Substitutions in a nanobody against an actinomycete cupin

The nanobody covers a surface of a cupin domain-containing protein from Actinomycetes where the two ends of the chain come together. A proline-containing stretch near the N terminus lies beside aromatic and other nonpolar side chains from the C terminus, with backbone groups open to hydrogen bonding on both sides. Every structure and outcome described here is a computational prediction rather than a measurement.

Target sequence: MSIPPEAAAHDLAPHPEGGWYRRTWTSPVVVDTPRGARPSATAILYLLDGVSARHRVASAEVWLWHSGSPVELTVDDVPVVLDAARPQQVVGAGVWQSARLLGPEPALVSCVVSPGFDFADFEMA

Starting nanobody: QLQLVESGGGLVQAGGSMRLSCAASRNIIDFIVGWHRQAPGKQRELVAKIFGEMIYYADSVKGRFTISRDNTKNTVYLQMNSLKVEDTAVYYCAAFSKSELREYWGQGTQVTVSS

Structure prediction before any mutation:
Amino acid sequence: MSIPPEAAAHDLAPHPEGGWYRRTWTSPVVVDTPRGARPSATAILYLLDGVSARHRVASAEVWLWHSGSPVELTVDDVPVVLDAARPQQVVGAGVWQSARLLGPEPALVSCVVSPGFDFADFEMA
Amino acid sequence: QLQLVESGGGLVQAGGSMRLSCAASRNIIDFIVGWHRQAPGKQRELVAKIFGEMIYYADSVKGRFTISRDNTKNTVYLQMNSLKVEDTAVYYCAAFSKSELREYWGQGTQVTVSS
């Protein structure tokens, strides 16, 4: 499968939920959680070129919209539109989420997870 | 569609090692692939899963089991070391397709650990 040009430009890899990502930051500060030690936060650059399938993470996550089409982010079945006018949304720990594009251009966002992301905490619906 | 075939199971003494293989009928690079196990009278449990560089292990197997993949062979492996009687179960390979929103399962392979 060919990689979208924007994904190649940012050296992004496929994400299990859909879209393309790269880990850009792992906090050097470690915190204890009920699920084990985690970085205090992690960040990714994320390109949405279709659908982010229904998933949840045991930590809170912040979506930060940068450019491209608006993104409809559905949080516990309630849709919110991310765009230049409303670029940020928090998804609470353990809350189901999904996302889709509302236009033809891929959307570039950042996702920050705190405590930091670990695949052990990630669940697809 | 996708077919998954597990192999490598059998009888092994406690403390021994065994490697399971899950051969896929086509490219699975974009799948979340996992090993599950079901002991008699127990619920099926996730043992390990892999997607790209992301790997998860259940606490009960951490440090003893290693999941890996060879995308050129469309195969996912579970290396099981320091086996315990409690690891006795039918082991299933499962692959989740994010594009189809569908999970595929193999038929399982029996692992029996004797004391």

Residues are numbered sequentially along each chain, without an antibody numbering scheme. In the starting model, the binder's CDR2 residues K49, F51, M54 and Y56 gather around target F119, and F51 and M54 also reach target H15 and P16. Binder I32 in CDR1 rests on P16 as well. From CDR3, F96 meets target M124, and K98 lies against target H15 and P16.

The first design carries K98S/E103R, both in CDR3, and its predicted affinity is much higher than that of the start. K98 made a hydrogen bond to the backbone of target H15 and touched P16; the serine instead sits against E17 and bonds to the backbone of G18. E103 had no lasting contact, whereas the arginine bonds to the backbone of target M124 and A125, where a positive charge may suit the end of the chain. Binder F96 and L101 gain contact with target A53, while binder M54 leaves target Y21 and F117, and binder Y56 leaves target F119. The gain cannot be divided between the substitutions, and both are carried forward.

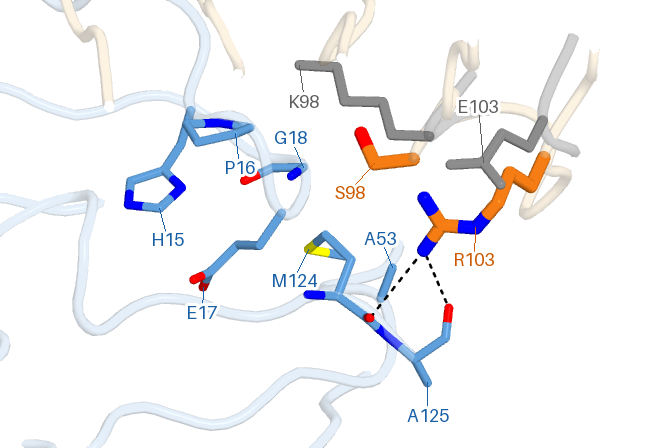
K98S/E103R, with old side chains in gray, new ones in orange and target residues in blue, including H15 to G18, M124 and A125. Dashes in these pictures mark polar contacts in a single prediction; the text follows the consensus of the predictions, so the two can differ.

F51I, in CDR2, is computed to be strongly unfavorable relative to the best design so far. The phenylalanine spanned target P14, H15, P16 and F119, and with isoleucine the nanobody has no reliable placement. Aromatic rings stack well on proline, and a shorter, branched side chain probably cannot cover the same surface.

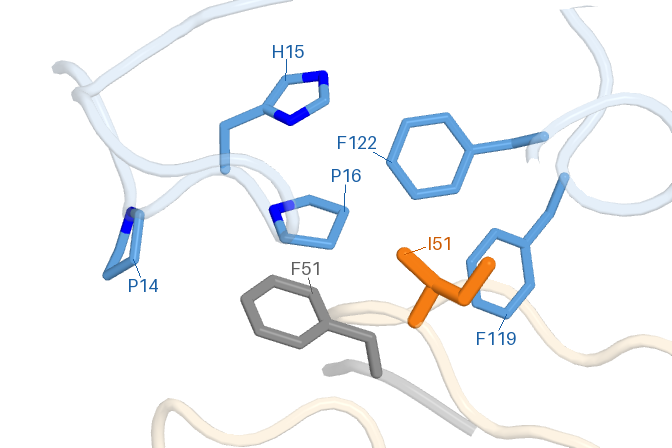
F51I overlaid on the earlier design's pose, with target P14, H15, P16, F119 and F122.

With the CDR3 charge reversal E100R, predicted affinity is lower. Neither the glutamate nor the arginine keeps a persistent contact with the target, so the contacts do not explain the loss. E100 stays.

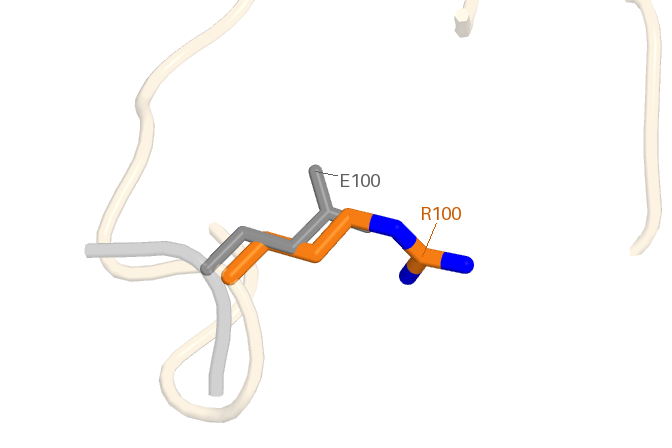
E100R, with no target residue near enough to be drawn.

Next comes S98Y in CDR3, which is computed to be unfavorable. The tyrosine lies against target E17 and G18 but lacks the serine's hydrogen bond to the G18 backbone. Elsewhere, binder F96 loses target A53 and binder M54 regains target Y21. The ring seems a poor exchange for a small hydroxyl group placed close to the target backbone.

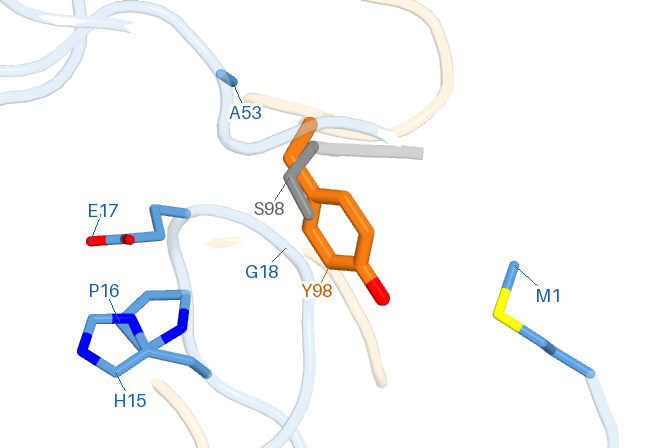
S98Y beside target H15, P16, E17 and G18.

Y56W/L101R changes CDR2 and CDR3 together and lowers predicted affinity. The tryptophan touches target A120 just as the tyrosine did, while the arginine gives up the leucine's contact with target A53. Binder F96 also loses A53, although binder S98 adds a hydrogen bond to the backbone of target P16. Lost nonpolar packing around A53 is a plausible cause, but neither substitution is tested alone.

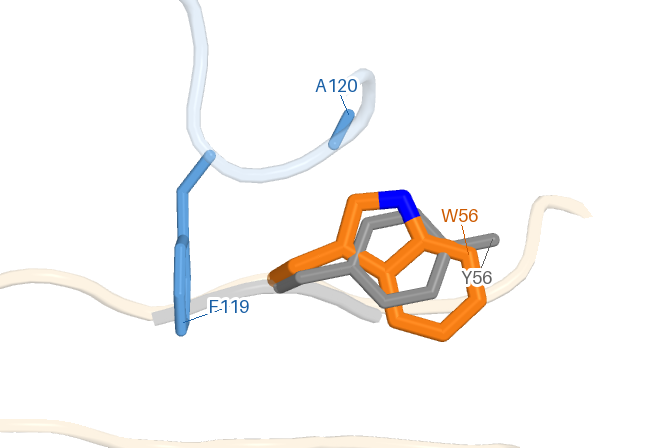
Y56W with target F119 and A120.

For S98Q, predicted affinity is much lower. The serine's contacts with target E17 and G18 give way to a complex that cannot be modelled with confidence. Glutamine can also form hydrogen bonds, but its polar group may sit too far from the CDR3 backbone. Size alone does not account for the severity, since the larger tyrosine costs less.

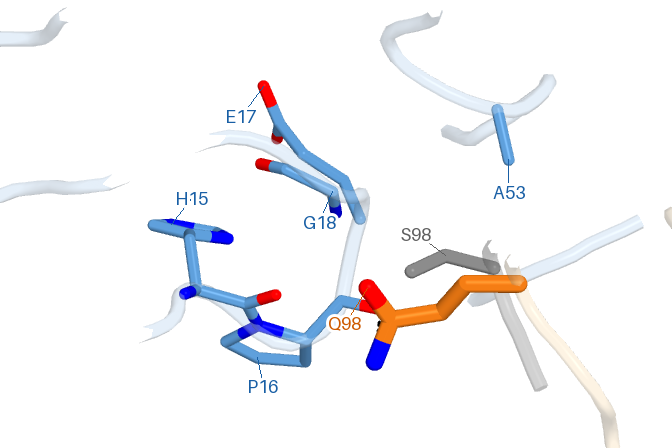
S98Q near target H15 to G18 and A53.

F96Y adds a hydroxyl to a CDR3 ring and is computed to be favorable. The phenylalanine touched target A53 and M124; in this model the tyrosine keeps only M124, and binder S98 gains a hydrogen bond to the backbone of target P16. No bond from the new hydroxyl to the target appears, so the benefit may come indirectly from the way the loop settles. F96Y joins K98S/E103R in the best design so far.

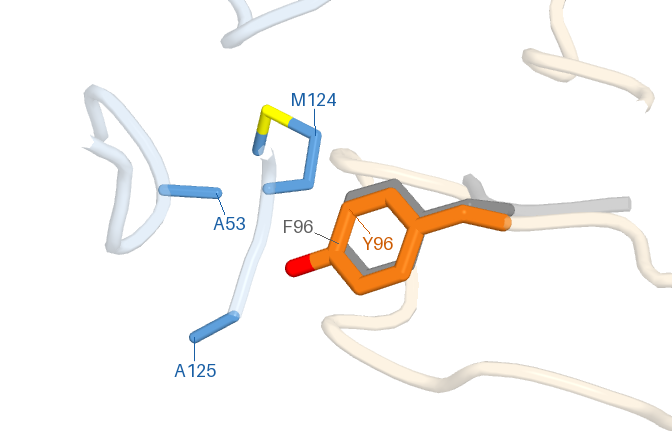
F96Y with target A53, M124 and A125.

On this new background, K49W in CDR2 gives a much lower predicted affinity. The lysine lay along target F119 and hydrogen bonded to the backbone of F119 and F122, whereas the tryptophan design finds no dependable binding arrangement. A rigid, bulky ring is unlikely to reproduce the reach of a flexible chain tipped with an ammonium group.

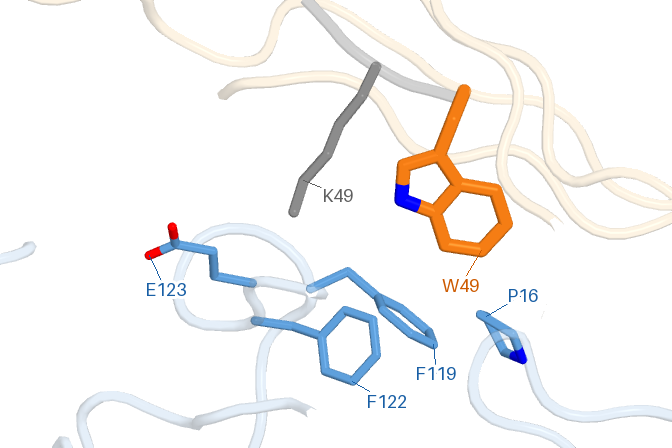
K49W among target P16, F119, F122 and E123.

Enlarging a CDR2 ring with F51W is computed to be highly unfavorable. In the best design so far, the phenylalanine contacts target P14, H15 and P16. The tryptophan keeps all of these and also reaches target F119, so the contacts alone do not explain the drop. The larger ring may fit only with strain.

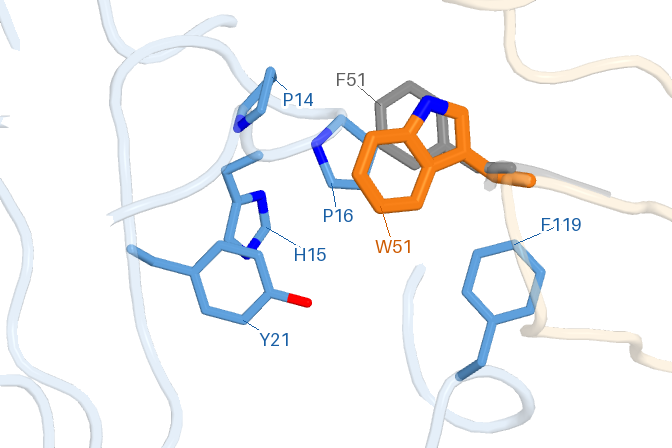
F51W with target P14, H15, P16, Y21 and F119.

At the same position, F51L leaves predicted affinity far lower. The ring's packing against target P14, H15 and P16 is replaced by an uncertain placement of the whole nanobody. Together with isoleucine and tryptophan, leucine suggests that the site needs the particular shape of phenylalanine as well as its nonpolar character.

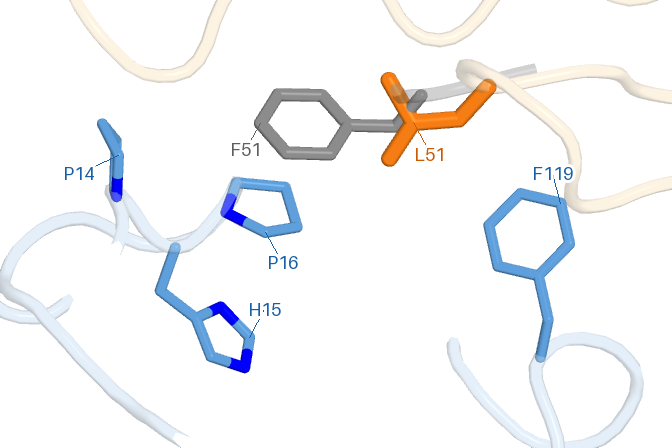
F51L beside target P14, H15, P16 and F119.

The neighboring CDR2 substitution I50W is computed to be very unfavorable. The isoleucine only grazed target F119, yet the tryptophan design yields no trustworthy complex. With so little direct contact to lose, a likelier explanation is that the added bulk disturbs the binder segment that presents K49 and F51.

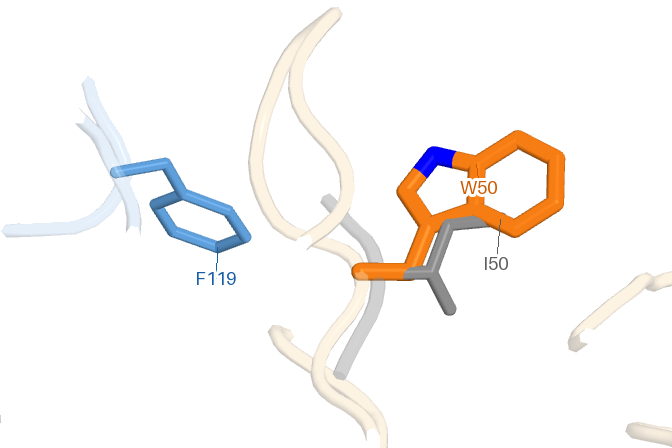
I50W overlaid on the earlier design's pose, with target F119.

When CDR2 and CDR3 are changed together in F51W/R103L, predicted affinity falls sharply. Before the change, F51 covered target P14 to P16 and R103 bonded to the backbone of target M124 and A125; afterward the model is too uncertain to assign contacts. A leucine side chain cannot make those bonds, but F51W alone is already very costly, so the share due to R103L is unknown.

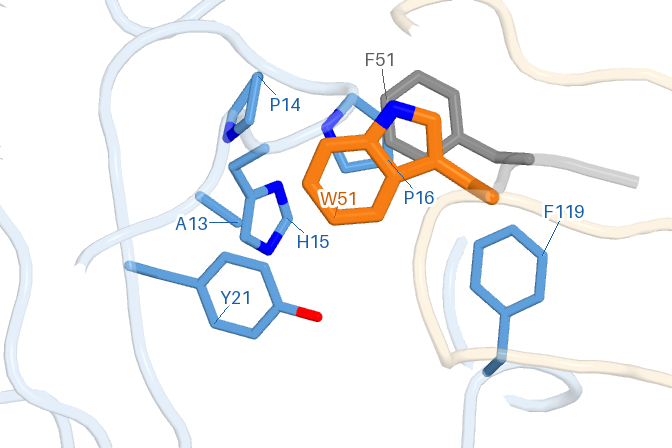
F51W near target A13 to P16, Y21 and F119.

F51I/Y56A shrinks two CDR2 side chains and is computed to be strongly unfavorable. The isoleucine touches target P16 and F119 but misses P14 and H15, which the phenylalanine covered. The alanine keeps the tyrosine's contact with target A120 and also meets F119. The result agrees with the earlier F51I design and says little about Y56A by itself.

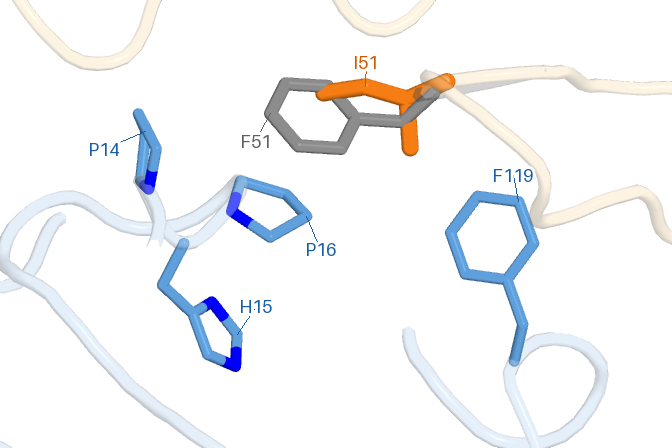
F51I with target P14, H15, P16 and F119.

With I32L in CDR1, predicted affinity is higher. The isoleucine contacted target P16 and M124, and the leucine contacts F119 and M124. Binder Y56 regains target F119, while binder S98 loses its hydrogen bond to the backbone of target P16. The two side chains are the same size, so moving the branch point outward probably improves the fit to the nonpolar C-terminal patch. I32L is kept alongside F96Y/K98S/E103R.

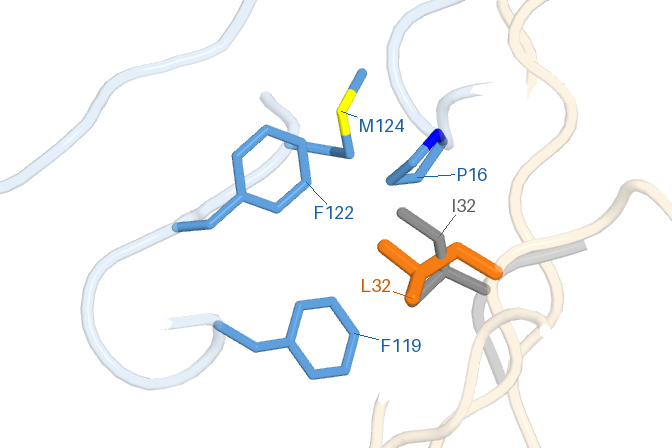
I32L among target P16, F119, F122 and M124.

M54Y, in CDR2, is computed to be far less favorable than this updated design. The methionine lay against target P16 and F119, and with tyrosine no well-defined complex emerges. A flexible side chain may adapt to the space between these residues in a way that a rigid ring cannot.

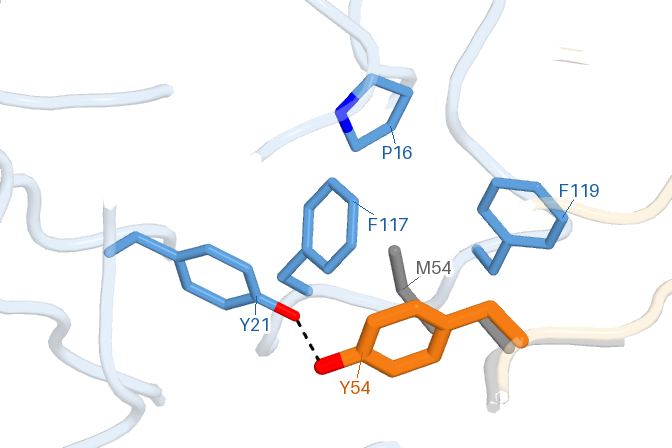
M54Y with target P16, Y21, F117 and F119.

D30Y/I55Y puts tyrosines into CDR1 and CDR2, and predicted affinity is essentially unchanged. Y30 rests on target M1 and P14, which the aspartate only brushed, while position 55 stays at the fringe of target F119 with either side chain. The extra contact at the rim brings no evident net benefit, and the pair is not carried forward.

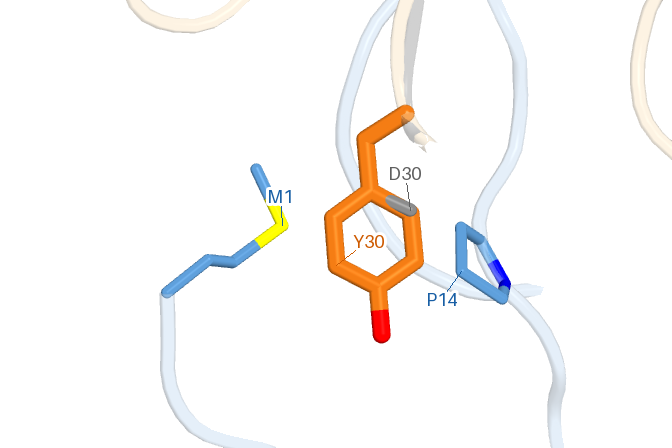
D30Y beside target M1 and P14.

Predicted affinity for the CDR2 pair K49Y/F51L is much lower. The design gives up both the lysine that bonded to the backbone of target F119 and F122 and the ring that covered target P14 to P16, and its position on the target is unresolved. F51L alone causes a large loss, so the effect of K49Y cannot be separated.

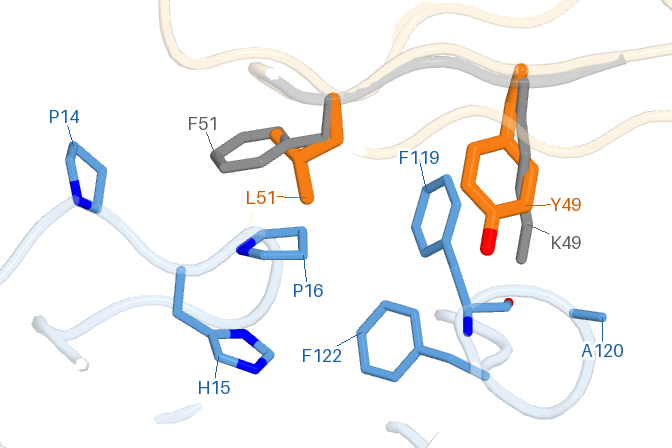
K49Y/F51L overlaid on the earlier design's pose, with target P14 to P16, F119, A120 and F122.

R103K, in CDR3, is computed to be unfavorable. The arginine hydrogen bonded to the backbone of target M124 and A125, whereas the lysine scarcely reaches A125. Both are positively charged, which suggests that the length and broad hydrogen-bonding head of arginine matter beyond charge alone.

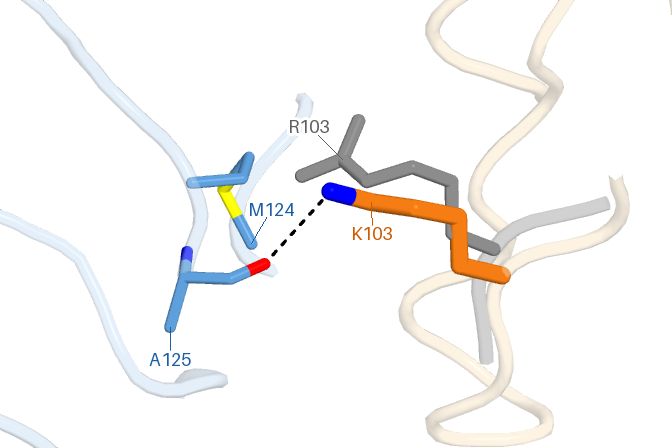
R103K with target M124 and A125.

The best design overall carries I32L/F96Y/K98S/E103R. Its predicted affinity is much higher than that of the start, and its interface is modelled with confidence.

Final nanobody: QLQLVESGGGLVQAGGSMRLSCAASRNIIDFLVGWHRQAPGKQRELVAKIFGEMIYYADSVKGRFTISRDNTKNTVYLQMNSLKVEDTAVYYCAAYSSSELRRYWGQGTQVTVSS

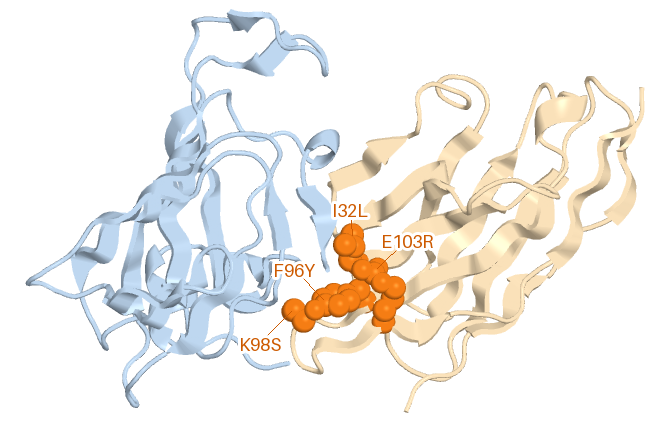
The whole final complex, with the target in pale blue, the binder in pale orange and the side chains that differ from the start as orange spheres.

The predictions favor a binder that covers target P14 to P16, F119 and M124 with closely fitted nonpolar side chains. On the binder, that means phenylalanine at 51 against the proline-containing stretch, flexible methionine at 54 between target P16 and F119, and leucine at 32 against target F119 and M124. In the final model, binder Y56 extends this surface over target F119 and A120, binder Y96 over target A53 and M124, and binder L101 over target V51 and A53.

Around this packing, the favored polar residues all bond to the target's backbone: lysine at binder position 49 to F119 and F122, a small serine at 98 to G18, and arginine at 103 to M124 and A125. The predictions argue against aliphatic or larger replacements for binder F51, bulky rings at 49, 50 or 54, longer side chains at 98, arginine at 100 and lysine at 103. Across these designs, shape and backbone hydrogen bonding appear to matter more to predicted affinity than added bulk or extra contact at the rim.